Interface substitutions in a minibinder against a Bacillaceae ABC transporter ATP-binding protein

Target sequence, possibly a single domain of the protein: MEVAANQTDCICVVFVFQKTEQTEEVHLNSAQLTALLNAKQVWIERFSSKLKIESTVWSYGNNKVSFQIYLK

Starting binder, 73 residues: MSEEVRNMMRLMISTFAKILAGVKNKEEARRLLEELEREFERLLREGASPEEVQRVANRYADKLVELIRRDSS

Co-folded model of the target and the binder:
């Protein structure tokens, strides 16, 4: 079953949690990603803290491009 | 010559364009996308590796973040 058509406007974003070396894949639309990048910090509920955006990296693999956001 | 590199570039351009669609300053967004496209054309002519393409794309990811921050009004 395919994701709804609105989902084709979404960008594959991968949060890389440097402290735990874990990753989490999310799909954001351009407005959500723009707001995230403008804020410079991301609240992560399970860590009960704000994490800083350290860097952003495009990644390519398996015919997939993702926008990786490294959080510390 | 690599189909992988061409596919990588197509996907990166598509993703870049999706992100830039949310930017209010459409002129700057267009210029940034055009610059990335010119760099990718150069890399194709030079036979660049996927690693070189990724390094250039990451330089433009930094420029994208700068543009988004300026576009906050």
């Amino acid at each position: 079953m395919e994701v709804a058509a609105n989902q084709t406007d979404c960008i594959c974003v991968v949060f890389v949690f440097q402290k735990t070396e874990q990753t989490e894949e999310v799909h954001l639309n351009s407005a959500q990603l723009t707001a995230l990048l403008n804020a410079k910090q991301v609240w992560i509920e399970r860590f009960s803290s704000k994490l800083k955006i350290e860097s952003t990296v495009w990644s390519y693999g398996n015919n997939k491009v993702s926008f990786q956001i490294y959080l510390k | 010559m690599s189909e992988e590199v061409r596919n990588m570039m197509r996907l990166m351009i598509s993703t870049f364009a999706k992100i830039l669609a949310g930017v209010k300053n459409k002129e700057e967004a267009r210029r940034l996308l055009e610059e990335l496209e010119r760099e990718f054309e150069r890399l194709l002519r030079e036979g660049a590796s996927p690693e070189e393409v990724q390094r250039v794309a990451n330089r433009y990811a930094d420029k994208l973040v700068e543009l988004i921050r300026r576009d906050s009004s």

The site comprised target strands bearing I11, W58, Y60 and V65, neighbouring loops, and a helix bearing S30, T34, L37 and N38. The binder met it with helices 1 and 3. All structures and binding outcomes were computed, and none was tested experimentally. Each candidate was made by substituting binder residues in the parent, the best design up to that point.

1. The substitution was E to M at position 4 in helix 1, where the glutamate grazed target Y60. It was predicted to be neutral and was not kept. Methionine made equally little contact with the ring, which probably explained the indifference.

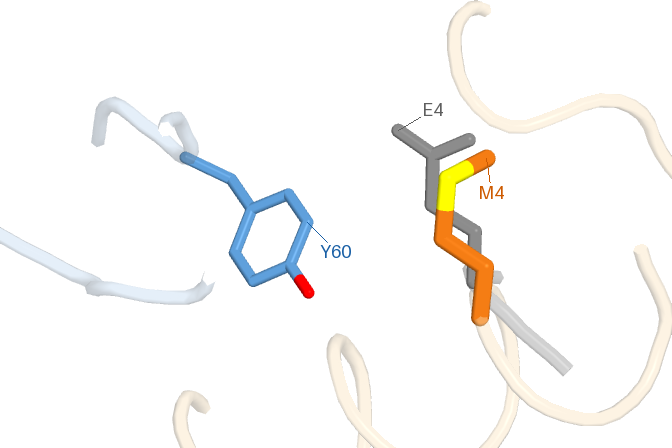
E to M at position 4 beside target Y60, with the old side chain gray, the new one orange and the target blue. Dashes in these pictures mark polar contacts in a single prediction; the description keeps to bonds found in a majority of the models.

2. E to Q at position 4 came with K to R at position 18. The glutamate lay by target Y60, while the lysine hydrogen-bonded to the target's T8 backbone and rested against I11. Computed binding held level, and the parent stayed. Arginine traded the I11 contact for a bond to the target's C10 backbone, perhaps an even exchange.

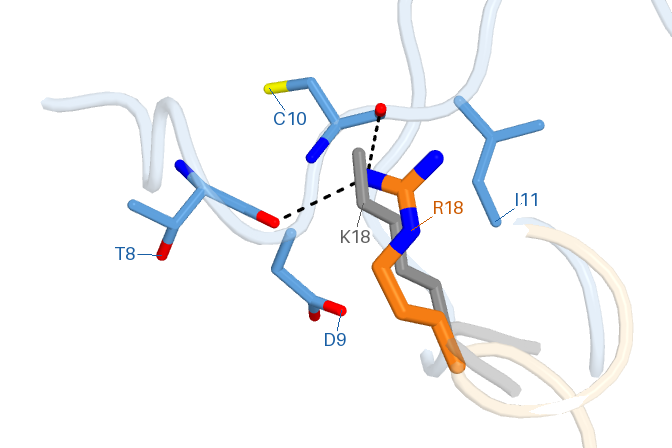
K to R at position 18, with target T8, D9, C10 and I11.

3. This candidate combined M to W at position 12, I to V at position 68 and R to Y at position 69. On the target, the methionine touched W58 and V65, the isoleucine T34 and L37, and the arginine K40. Computed binding went down, and the set was dropped. No reliable pose emerged, so crowding by tryptophan remained only a guess.

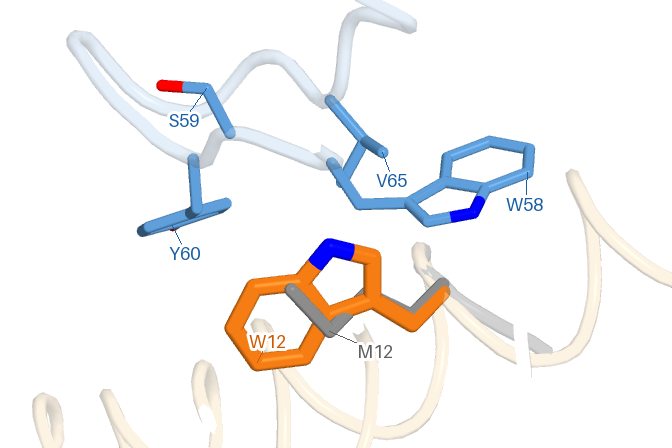
M to W at position 12, with target W58, Y60 and V65.

4. Helix 3 received A to L at position 61, which faced target W58, and R to M at position 69, which met target K40. The pair was predicted to be neutral and was left behind. Leucine stayed against W58, and methionine additionally reached target L37 and I53, but the extra packing brought no evident gain.

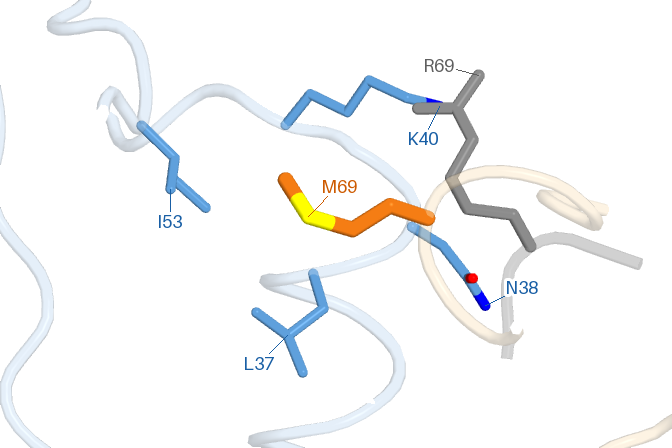
R to M at position 69, with target L37, K40 and I53.

5. L to Q at position 11 accompanied L to F at position 36. The first leucine lay against target N63 and V65; the second, in helix 2, had no persistent target contact. Computed binding went up, making this the parent. Glutamine hydrogen-bonded to the backbone of target N63 and V65 while packing against K64 and V65. Satisfying those backbone groups plausibly helped, although the phenylalanine, still without steady contact, could have acted within the binder.

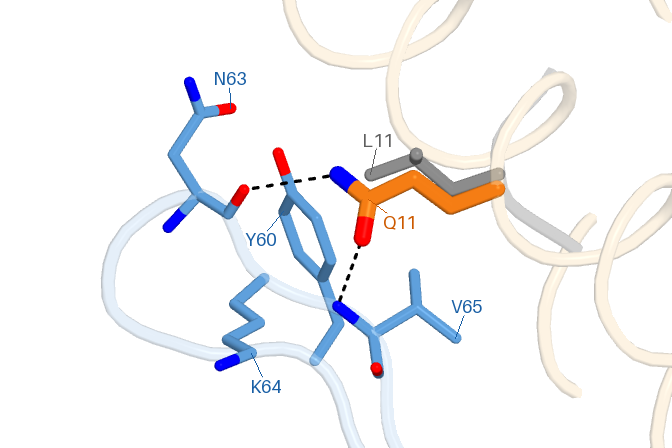
L to Q at position 11, with target N63, K64 and V65.

6. Helix 1 took N to D at position 7, T to Q at position 15 and F to M at position 16. The asparagine bonded to the target's N63 backbone, the threonine sat against target W58, and the phenylalanine just brushed that ring. The combination was predicted to be beneficial and was carried forward. Aspartate lost the backbone bond, but glutamine hydrogen-bonded to target W58 and the V65 backbone, and methionine settled against W58. Better engagement of the tryptophan seemed the likely reason, though no substitution was isolated.

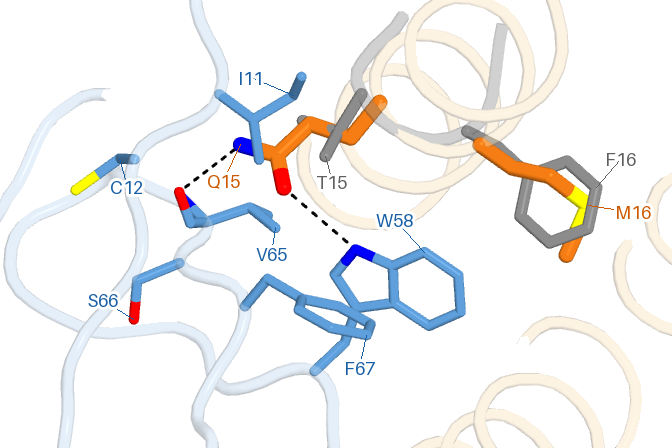
T to Q at position 15 and F to M at position 16, with target I11, W58, V65 and F67.

7. The substitutions were M to Y at position 8, Q to F at position 11 and A to K at position 21. The old residues, respectively, leaned on target Y60, bonded to the backbone of target N63 and V65, and skimmed target S30. Computed binding fell sharply, and the parent stood. The complex could not be modelled with confidence. A phenylalanine side chain cannot make glutamine's hydrogen bonds, and the added rings may have crowded the interface.

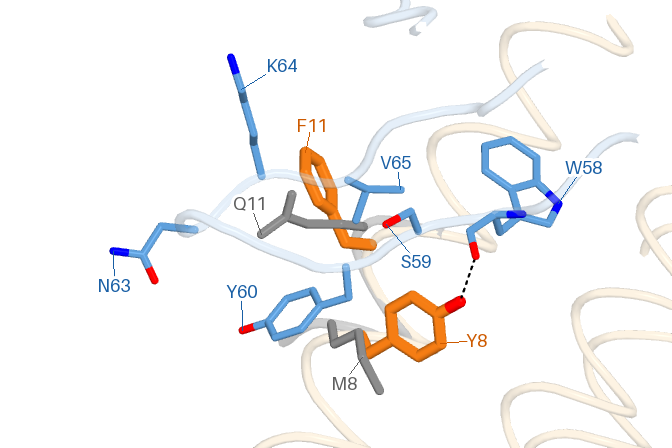
M to Y at position 8 and Q to F at position 11, with target Y60, N63 and V65.

8. M to V at position 8 and Q to D at position 11 joined V to L at position 65. The methionine contacted target Y60, the glutamine target N63 and V65, and the binder's valine target L37 and T56. The set was predicted to be deleterious and was discarded. The new valine and leucine both found packing partners, but aspartate made none of glutamine's backbone bonds. Its shorter reach and lack of a donor group may have been the cost.

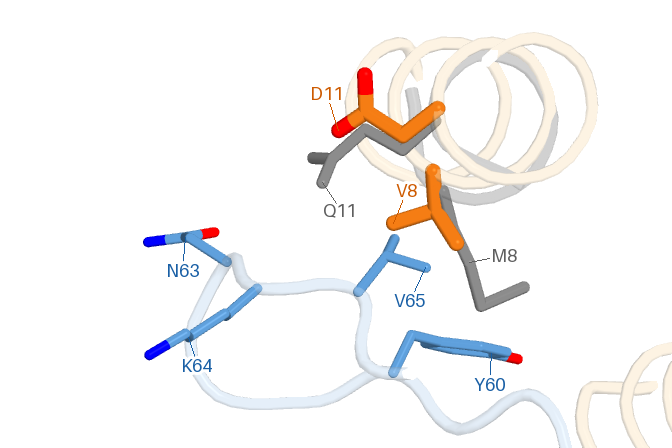
Q to D at position 11 and M to V at position 8, with target Y60, N63 and V65.

9. M to Y at position 16 was paired with I to Q at position 68, replacing side chains that lay on target W58 and on target T34 and L37, respectively. Computed binding went down steeply, and neither was retained. With no dependable pose, either polarity against the target helix or a bulky phenol beside W58 could have been responsible.

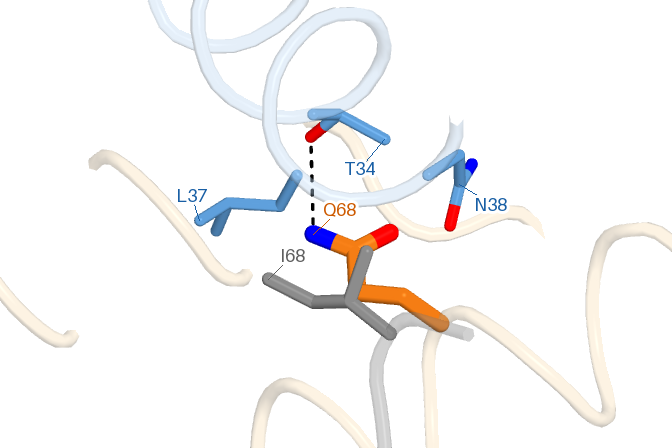
I to Q at position 68, with target T34, L37 and N38.

10. This candidate carried G to V at position 22, K to R at position 24 and A to H at position 61. The glycine backbone bonded to target S30, the loop lysine had no lasting contact, and the alanine touched target V57 and W58. Computed binding rose, and all three entered the parent. Valine rested on S30 and arginine stayed clear. Histidine hydrogen-bonded to target T56 and the backbone of T56 and V57, packing against both as well as W58 and F67. A ring able to pack and hydrogen-bond probably suited this strand, although valine may have contributed.

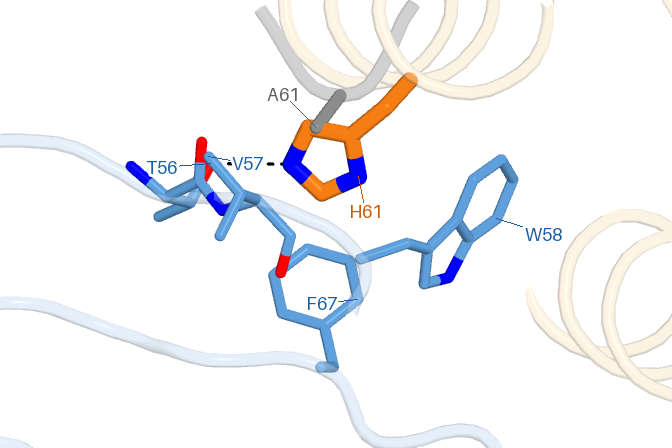
A to H at position 61, with target T56, V57, W58 and F67.

11. Q to N at position 15 came with L to K at position 64. The glutamine bonded to target W58 and the V65 backbone, and the leucine flanked W58. The pair was predicted to be strongly deleterious and was rejected. No trustworthy pose was obtained; the shorter amide may have fallen short of its partners, and lysine may have put charge into a hydrophobic spot.

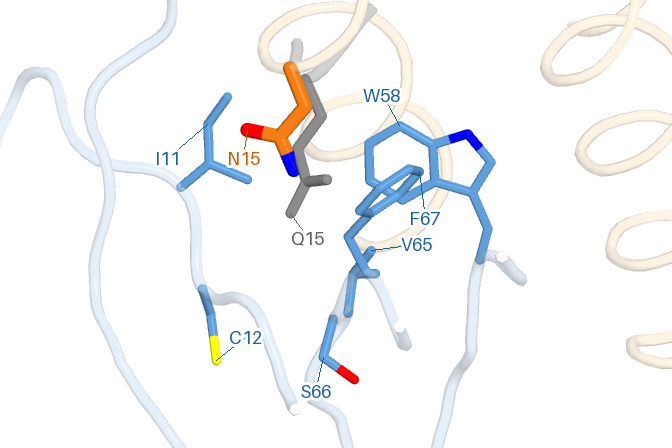
Q to N at position 15, with target I11, W58, V65 and F67.

12. A to G at position 57 removed a helix 3 methyl group that scarcely reached target W58. Computed binding went up, and the candidate became the parent. Glycine itself remained marginal, but binder Q15 gained packing against W58, and binder N58 a bond to its backbone. The smaller residue may have let its neighbours seat more closely.

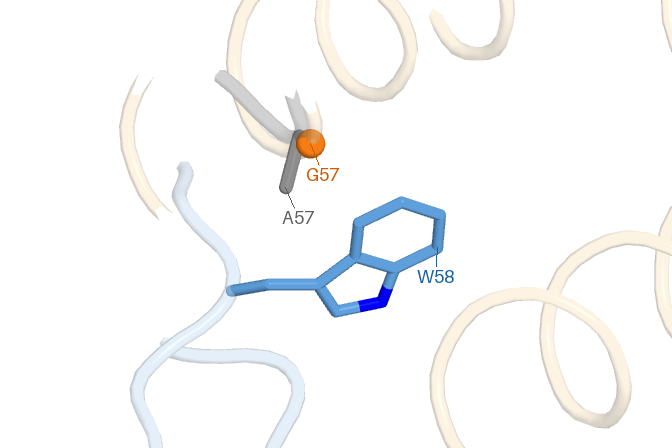
A to G at position 57, with target W58.

13. E to I at position 4, M to F at position 16 and I to S at position 68 replaced residues lying against target Y60, W58 and T34, respectively. A large drop in computed binding left the parent in place. Positions 4 and 16 kept their partners, whereas serine only grazed target L37 and N38. Binder L64 also lost its W58 contact, and binder S72 its bond to target N38, suggesting a loosened helix 3.

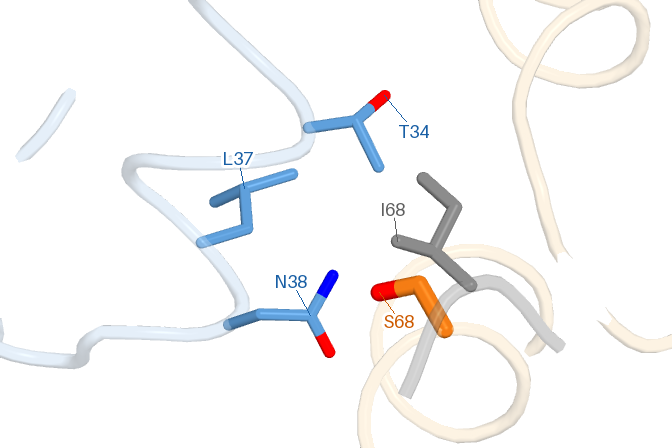
I to S at position 68, with target T34, L37 and N38.

14. A to S at position 29 altered a helix 2 residue without steady target contact. It was predicted to be neutral and was not adopted. Serine likewise stayed out of the interface, presumably why it mattered little.

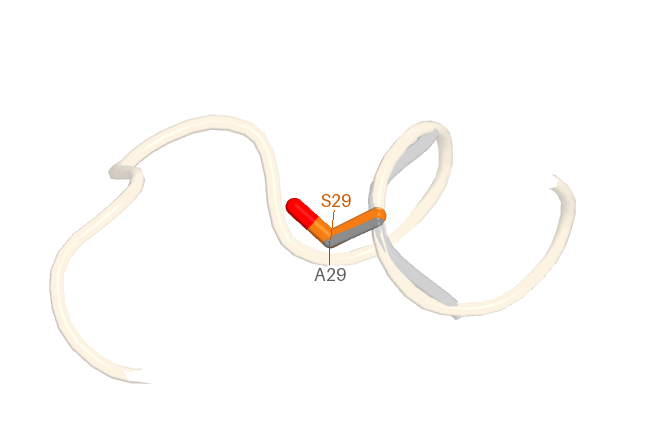
A to S at position 29, with no target residue near enough to draw.

15. D to H at position 7, M to F at position 8 and S to L at position 72 were made together. The aspartate hydrogen-bonded to target Y60, the methionine packed against it, and the serine bonded to target N38. The trio was predicted to be highly deleterious and was set aside. The binder could not be placed reliably, leaving lost hydrogen bonds and crowding near Y60 as possible causes.

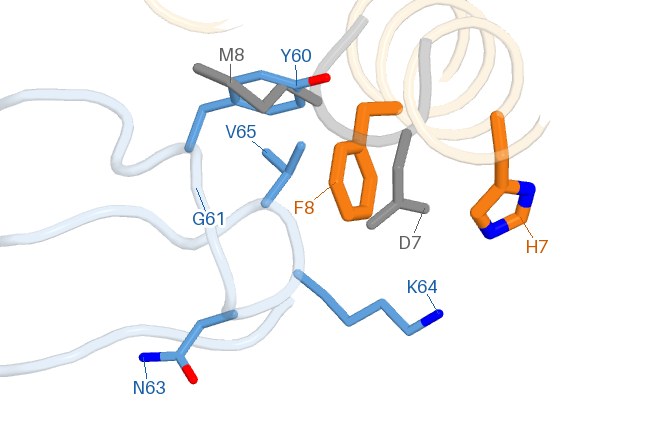
M to F at position 8 and D to H at position 7, with target Y60, N63 and V65.

16. Q to Y at position 11 joined K to R at position 18 and R to E at position 69. Each old residue bonded to target backbone: glutamine at N63 and V65, lysine at T8 and C10, and arginine at L37. Computed binding fell a long way, and the parent was retained. There was no convincing pose to inspect. Since arginine at position 18 had been tolerated earlier, suspicion fell on the tyrosine or the charge reversal.

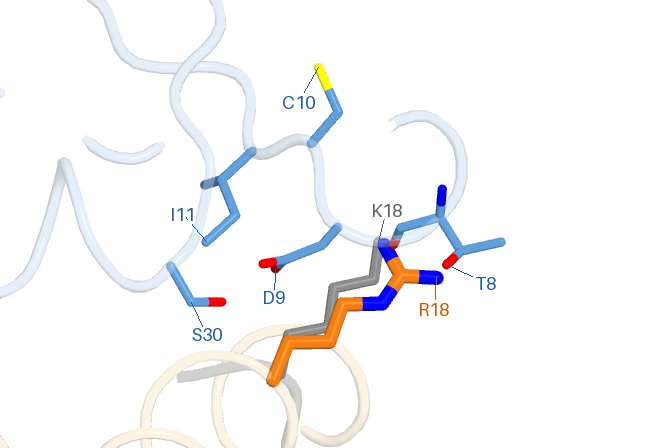
K to R at position 18, with target T8, C10, I11 and S30.

The best design was candidate 12, which also carried the substitutions of candidates 5, 6 and 10. Its interface was confidently modelled, and its predicted binding far exceeded that of the starting binder.

Final sequence: MSEEVRDMMRQMISQMAKILAVVRNKEEARRLLEEFEREFERLLREGASPEEVQRVGNRYHDKLVELIRRDSS

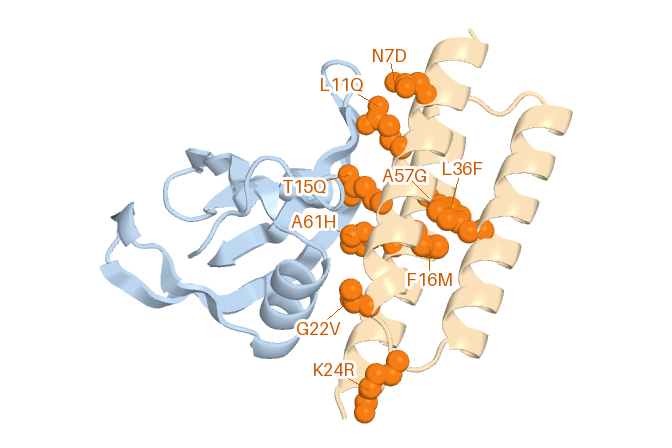
The final complex, with the target pale blue, the binder pale orange and side chains that differ from the start as orange spheres.

The predictions favored hydrogen bonds to the target's backbone from binder Q11, Q15 and H61, together with hydrophobic packing around target W58 from binder M12, M16, F36 and L64. They preferred glycine to alanine at position 57. Binder M8 covered target Y60, while binder I19, V22 and I68 supplied aliphatic contacts to the target helix. Positions 4 and 29 appeared tolerant, and position 18 accepted lysine or arginine. The predictions disfavored aromatics at positions 8, 11 and 12, shorter side chains at 11 and 15, charge at 64, and smaller or polar residues at 68, though each of these warnings came from substitutions made in combination.